# Reading a nanobody interface on a STAS domain

Our starting design is a nanobody modelled against a STAS domain-containing protein from Hamadaea. The structures and binding effects here may be plausible, but all are computed rather than measured.

Target: MTPSDFEAWSVAGPDGEVTVFLRGELDLSAGGRARQALLGAITRGGGHLIVDVSNLAFIDATGVRDLMTAQLAAEAAGQPMRVIGAQGIVATVLRLLQFVDDADASSVPPQPPARRRGSS

Starting nanobody: EVQLVESGGGLVQPGGSLRLSCVGSGRTFEGYTMGWYRQAPGQEPEFLARIMGFGMTKYADSVKGRFTISRDLAKSTVYLQMDYLKPEDTAVYYCNAVDIDTLRQAWGQGTQVTVSS

Structure prediction before any mutation:
């Protein structure tokens, strides 16, 4: 059947807020649909941009670049962008690159290597 | 893999400033995002700042407005300018590099910053 069931859609909220929902696997097979949805939401709103990834099962470097492109566009438009709902491997990747804030992530923060424990 | 060495830590009075440096060896920083974390005794590591490949920066709310990340690609160096330092800024500060294509990390050894009167 289809190689990917990736979907992206948006819902307008109060005060110019827009939430973009991403579902499935965000990689090359998404065909730019995440980027298009995110950039479209930026030009609509003028308020906060929320990116809900709670139904995103996977993200790779291509998907990371889509989010980076959206972050740059949102900053240029003066619109705060937040990513929420990350789980599993998606949370690990997004926390690594500071796309998820505070307690929004369900992963452990990145850890520096142990400084002295190898000698015992 | 890139190797990172931090410097510039030390003892400073509250309200003072320090600039940390992190020098990379090997490849240039063009393919990496660079960041700073800190870890206080008995606490989990805390993200402070990151500078992305196109120069876009991100800051933790706790340091926004006081800390500034910057880089010099020609010198393979990233900086953390820390102003208006407080005792709660006391920690070991770590430089971090993430390869965008592989998502692998490299860490420096850490440099101690102590803010005390």
């Amino acid at each position: 059947m289809t190689p990917s069931d990736f979907e992206a859609w948006s819902v307008a909220g109060p005060d110019g807020e827009v939430t973009v929902f991403l579902r499935g696997e965000l990689d090359l097979s998404a065909g730019g649909r995440a980027r298009q949805a995110l950039l479209g939401a930026i030009t609509r709103g003028g308020g906060h941009l929320i990116v809900d990834v709670s139904n995103l099962a996977f993200i790779d470097a291509t998907g990371v670049r889509d989010l980076m492109t959206a972050q740059l566009a949102a900053e240029a438009a003066g619109q705060p962008m937040r990513v929420i709902g990350a789980q599993g491997i998606v949370a690990t990747v997004l926390r690594l690159l500071q796309f998820v804030d505070d307690a929004d992530a369900s992963s452990v923060p990145p850890q520096p290597p142990a400084r002295r424990r190898g000698s015992s | 893999e890139v190797q990172l060495v931090e410097s510039g830590g030390g003892l400073v009075q509250p309200g003072g400033s320090l600039r940390l440096s992190c020098v990379g060896s090997g490849r240039t920083f063009e393919g990496y995002t660079m960041g700073w974390y800190r870890q206080a005794p008995g606490q989990e590591p805390e993200f402070l700042a990151r500078i992305m490949g196109f120069g876009m920066t991100k800051y933790a709310d706790s340091v926004k407005g006081r800390f500034t990340i910057s880089r010099d690609l020609a010198k393979s160096t990233v900086y953390l300018q820390m102003d208006y330092l407080k005792p709660e800024d006391t920690a070991v500060y770590y430089c971090n590099a993430v390869d965008i294509d592989t998502l692998r990390q490299a860490w420096g050894q850490g440099t101690q910053v102590t803010v005390s009167s």

Numbering runs sequentially along each chain, without an antibody scheme. The binder's CDR2 loop lies against target Met68, Gln71, Leu72, Glu75, Leu97 and Gln98. CDR3 covers target Arg65, Met68, Val93, Leu96 and Leu97, while the framework meets Gln98 and the loop from Pro110 to Arg115.

Each trial changes the binder and is compared with the template, the best design so far.

## 1. M56W

What does M56W do to binding?

Result: Nothing notable; predicted binding holds steady. In CDR2, tryptophan keeps methionine's contacts with target Gln71, Leu72 and Glu75 and adds a hydrogen bond to Glu75. Elsewhere, binder Gln109 loses its backbone hydrogen bond to target Arg115, perhaps offsetting the gain. The template stays.

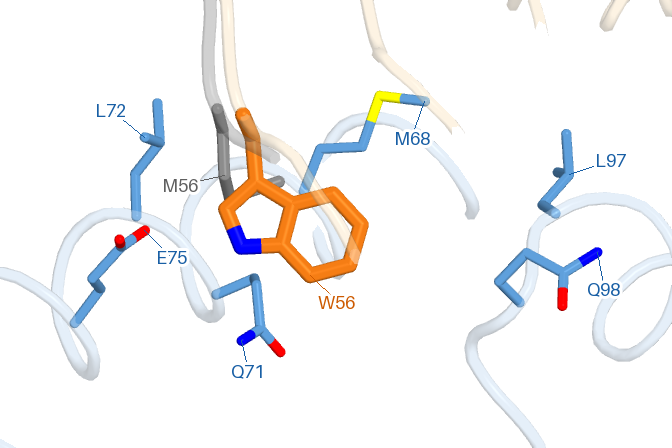
M56W near target Gln71, Leu72 and Glu75, with the old side chain gray, the new one orange and target residues blue. Only one of the repeated predictions is pictured each time, with dashes for its possible hydrogen bonds; some don't hold up in repeat predictions, and the text doesn't count them.

## 2. I100D

Does I100D bring stronger binding than the template's?

Result: No, predicted binding weakens greatly. Ile100 in CDR3 rests against target Arg65 and Met68, whereas the aspartate variant cannot be placed reliably. A negative charge might seem to suit arginine, but losing nonpolar contact probably matters more. Isoleucine stays.

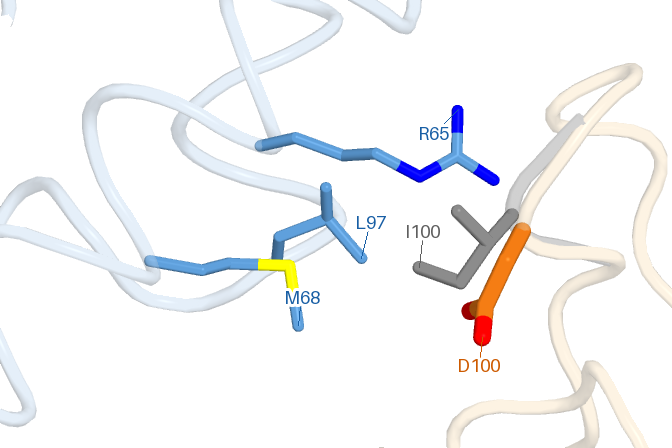
I100D, laid onto the template's pose, near target Arg65, Met68 and Leu97.

## 3. R50H + F54Y + D101R + L103M

Is R50H + F54Y + D101R + L103M bad news for binding?

Result: Yes, very bad news in the prediction, and the set is dropped. In the template, binder Arg50 hydrogen-bonds to target Gln98, Phe54 touches Leu72, Asp101 forms a salt bridge with Arg65, and Leu103 meets Val93. The variant's position is uncertain. Repulsion between its Arg101 and target Arg65 is plausible, but no change is isolated.

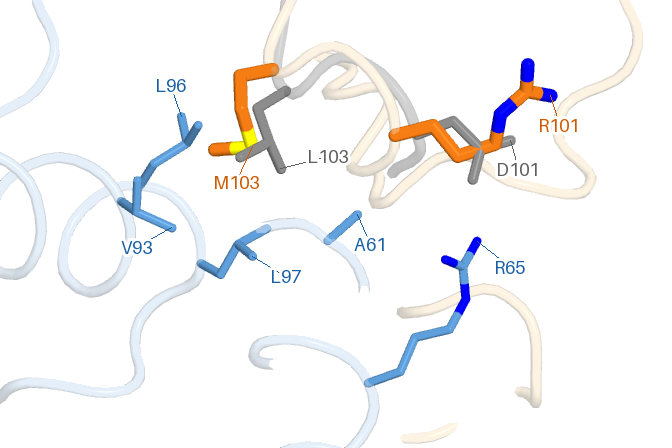
L103M and D101R, laid onto the template's pose, near target Arg65, Val93 and Leu96.

## 4. I100W

Would we regret ordering I100W?

Result: Probably; predicted binding gets worse. Isoleucine's contacts with target Arg65 and Met68 give way to no dependable arrangement. Since both aspartate and tryptophan fare poorly, the site seems to need modest size as well as nonpolar character. The template stands.

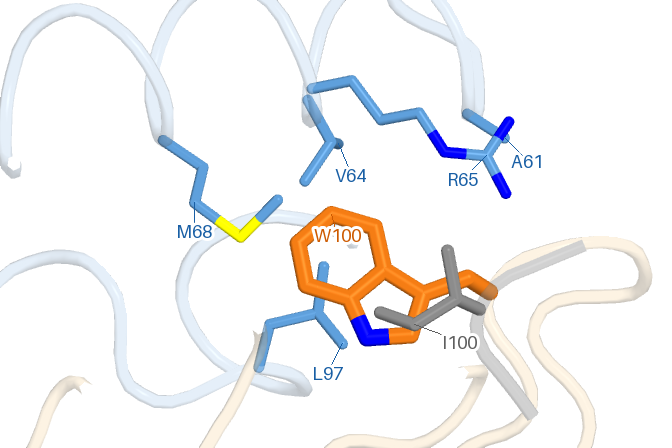
I100W near target Val64, Arg65 and Met68.

## 5. L103F

What happens to binding in the L103F variant?

Result: It is predicted to go up. In CDR3, leucine contacts target Val93, while phenylalanine also reaches Asp60 and Val64. The broad ring probably covers this partly nonpolar patch more fully. Binder Met56 meanwhile trades target Glu75 for Met68, and binder Glu44 loses its hydrogen bond to Gln111. This becomes the template.

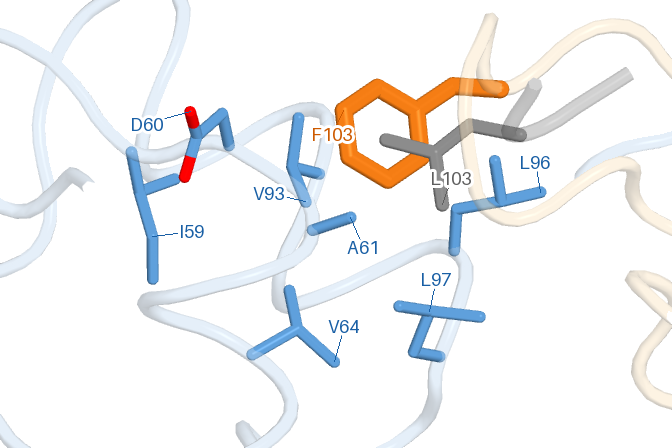
L103F near target Asp60, Val64 and Val93.

## 6. M52Y

What does M52Y do to binding?

Result: Predicted binding holds steady. Tyrosine retains this CDR2 position's contact with target Met68 and adds a hydrogen bond to the Leu97 backbone. That bond may merely repay the cost of taking a hydroxyl out of water. Methionine remains.

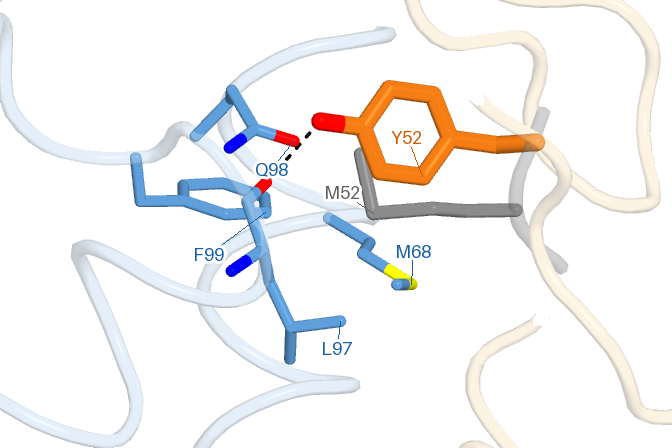
M52Y near target Met68 and Leu97.

## 7. M52Y + G53P + M56F + Q105E

Does M52Y + G53P + M56F + Q105E bring stronger binding?

Result: No; predicted binding roughly matches the template's. Binder Tyr52 adds contact with target Phe99 and hydrogen bonds to the Leu97 and Gln98 backbones. Pro53 leans on target Met68, which glycine only grazes, while Phe56 loses it. Glu105, like glutamine, touches target Leu96. Binder Arg50 loses its hydrogen bond to Gln98, and Lys58 its contact there. Gains and losses may cancel, and nothing is kept.

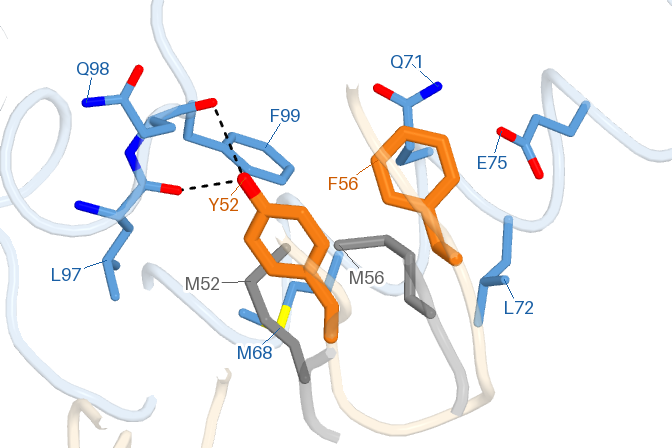
M56F and M52Y near target Met68, Gln71, Leu72, Leu97 and Phe99.

## 8. M56L

Is M56L bad news for binding?

Result: No, the prediction is good news. Leucine touches the same target residues as methionine, Met68, Gln71 and Leu72, and binder Met52 gains contact with Phe99. The contacts explain little, though the less flexible leucine may settle against the helix more cheaply. Leu56 joins the template.

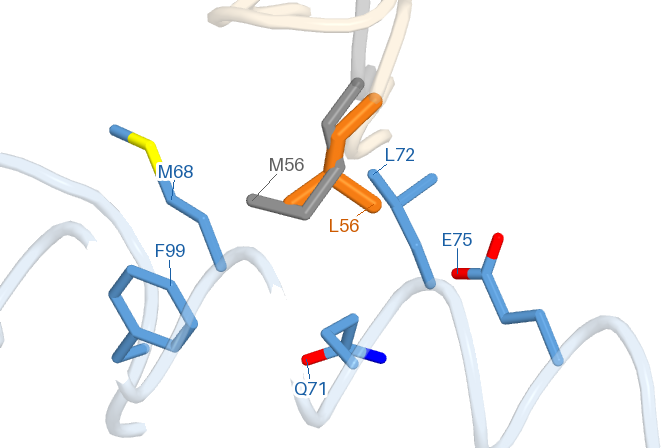
M56L near target Met68, Gln71 and Leu72.

## 9. R50T + F54H + I100W + D101Y

Would we regret ordering R50T + F54H + I100W + D101Y?

Result: Probably; predicted binding is far worse, with no trustworthy placement. The changes replace binder Arg50 at target Gln98, Phe54 at Leu72, Ile100 at Val64 and Arg65, and Asp101's salt bridge partner role with Arg65. I100W is unfavorable alone, but the blame cannot be divided here. The set is discarded.

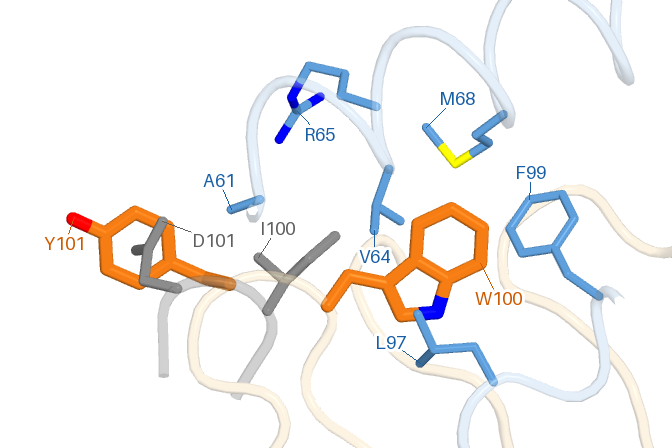
I100W and D101Y near target Val64, Arg65 and Met68.

## 10. T33I

What happens to binding in the T33I variant?

Result: It is expected to go down. Threonine in CDR1 only brushes target Leu97, whereas isoleucine presses against it. However, binder Arg50 and Met52 stop nestling against Leu97, and Arg50 swaps its Gln98 hydrogen bond for bonds to the Leu97 and Gln98 backbones. The larger side chain may crowd its neighbors. Threonine stays.

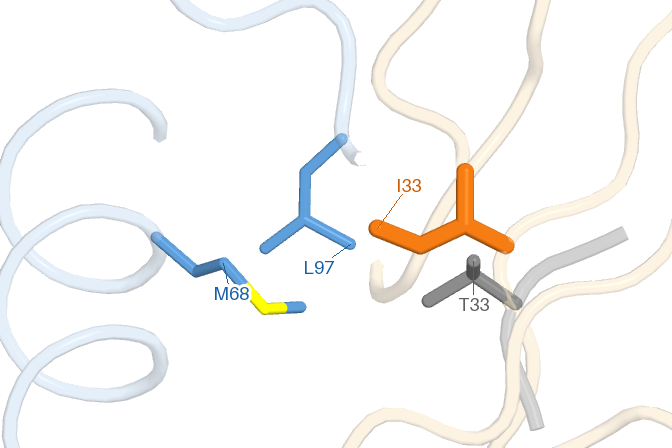
T33I near target Met68 and Leu97.

## 11. M52Y

What does M52Y do to binding now that Leu56 is present?

Result: Again, predicted binding holds steady. Both side chains touch target Met68, Leu97 and Phe99, and tyrosine's extra hydrogen bond to the Leu97 backbone brings no clear benefit. The template is unchanged.

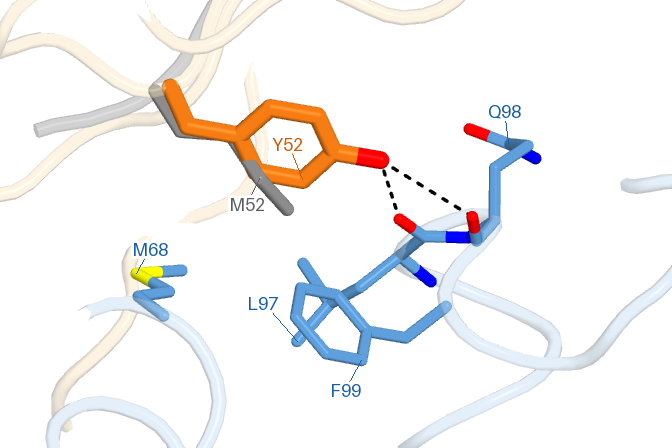
M52Y near target Met68, Leu97 and Phe99.

## 12. E30S

Does E30S bring stronger binding?

Result: No; predicted binding is about the same. Neither glutamate nor serine at this CDR1 position makes lasting contact with the target, so removing the charge probably matters little. Glutamate remains.

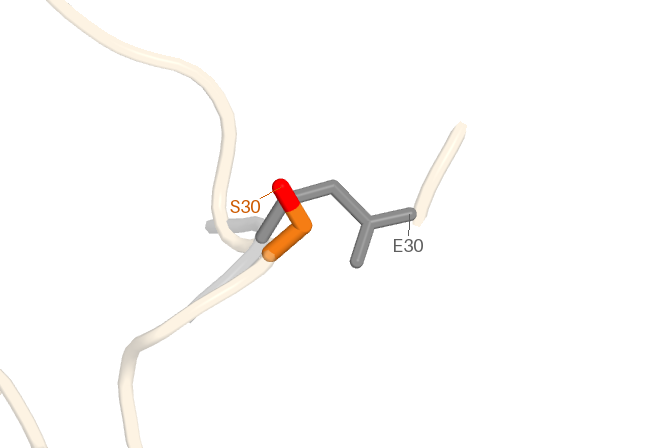
E30S, with no target residue close enough to be drawn.

## 13. L56F

Is L56F bad news for binding?

Result: Yes, according to the prediction. Phenylalanine keeps target Gln71 but exchanges Met68 and Leu72 for Glu75, and binder Lys58 loses contact with Phe99. Rings are tolerated relative to methionine in earlier trials, but leucine seems to fit this nonpolar patch better, and it stays.

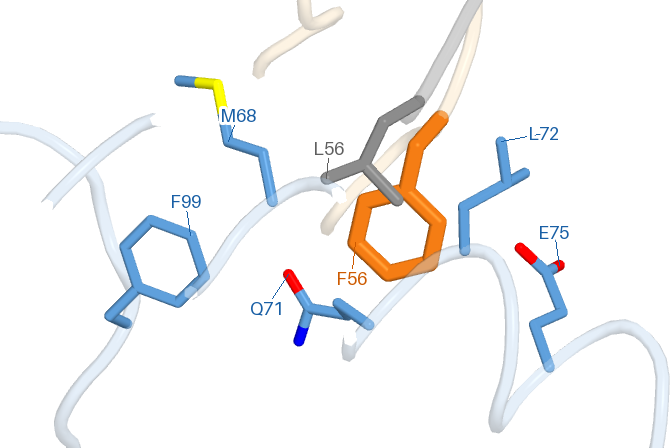
L56F near target Met68, Gln71, Leu72 and Glu75.

## 14. K58L

Would we regret ordering K58L?

Result: Probably; predicted binding gets worse. Lys58 in CDR2 hydrogen-bonds to target Gln71 and the Gln98 backbone while lying along Gln98 and Phe99. Leucine only skims Gln71, Leu97 and Gln98, presumably lacking both the reach and the amino group. Lysine is kept.

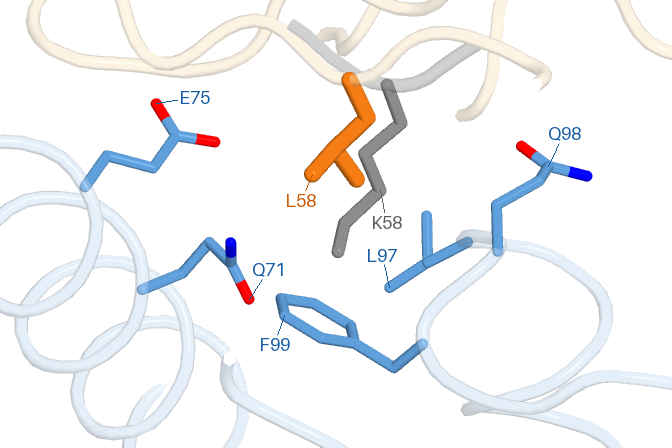
K58L near target Gln71, Gln98 and Phe99.

## 15. T33A + M52Y + F54N + Q105E

What happens to binding with T33A + M52Y + F54N + Q105E?

Result: It is predicted to go up. Binder Asn54 keeps phenylalanine's contact with target Leu72, adds Met68 and hydrogen-bonds to the Met68 backbone. Tyr52 again bonds to the Leu97 backbone. Ala33 still only grazes target Leu97, and Glu105 still touches Leu96. Binder Ile100 gains contact with Leu97 as Arg50 loses it, and Leu56 leaves Met68.

M52Y alone is neutral, and Asn54's hydrogen bond is a tempting explanation, but no variant isolates it. All four changes enter the template.

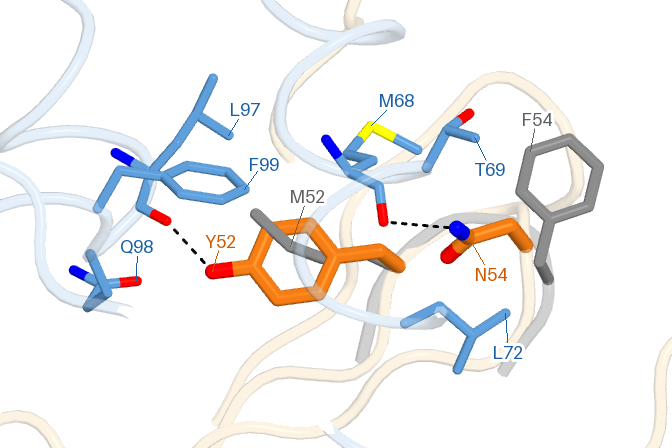
M52Y and F54N near target Met68, Leu72, Leu97 and Phe99.

## 16. R50K + L56G + I100V + D101G

What does R50K + L56G + I100V + D101G do to binding?

Result: It greatly weakens predicted binding. Binder Gly101 cannot form the salt bridge with target Arg65, and Gly56 gives up leucine's hold on Gln71 and Leu72. Lys50 hydrogen-bonds to the target's Leu96 backbone instead of Gln98, while Val100 trades Leu97 for Ala61 and Met68. Binder Lys58 also loses its bond to Gln71. Stripping two side chains is a likely cause, though untested separately. The template stays.

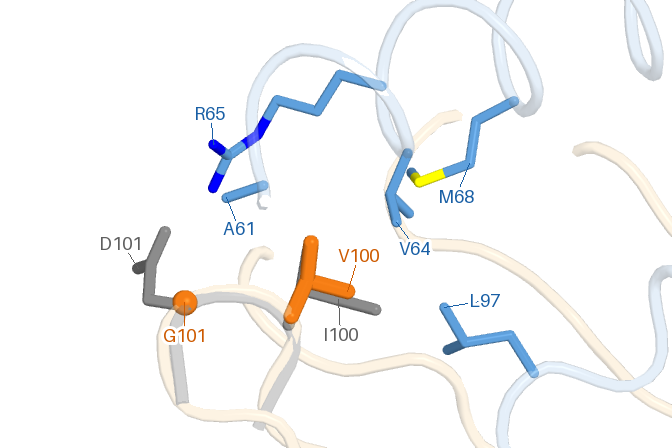
I100V and D101G near target Ala61, Val64, Arg65 and Met68.

## What this target wants

The best design comes from trial 15 and carries T33A + M52Y + F54N + M56L + L103F + Q105E. Its modelled interface is confident, and its predicted binding is far better than the starting design's.

Final nanobody: EVQLVESGGGLVQPGGSLRLSCVGSGRTFEGYAMGWYRQAPGQEPEFLARIYGNGLTKYADSVKGRFTISRDLAKSTVYLQMDYLKPEDTAVYYCNAVDIDTFREAWGQGTQVTVSS

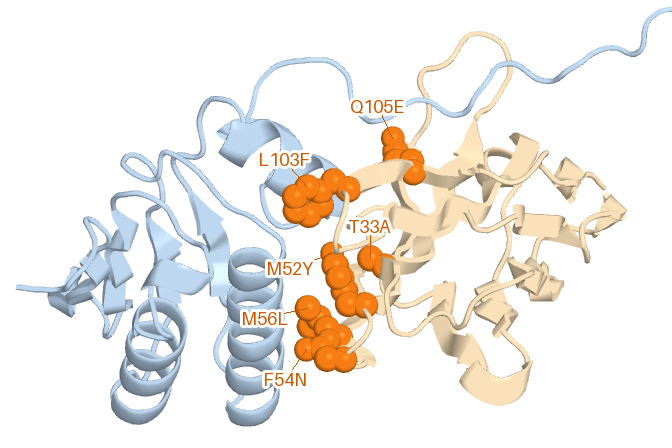
The final complex, with the target pale blue, the binder pale orange and side chains that differ from the start as orange spheres.

The predictions favor nonpolar side chains sized to their sites: phenylalanine at binder position 103 against target Val64 and Val93, isoleucine at 100 beside Val64, Arg65 and Leu97, and leucine at 56 against Leu72. Position 52 accepts methionine or tyrosine.

Around these, they favor keeping Lys58 for target Gln71 and Gln98. Arg50 at Gln98, Asp101 at Arg65 and Asn54 at the Met68 backbone also look useful, though their evidence comes only from combined changes. Framework contacts with Gln98 and the proline-rich loop persist but are never tested directly.

The predictions argue against aspartate or tryptophan at 100, isoleucine at 33, phenylalanine in place of Leu56, and leucine in place of Lys58.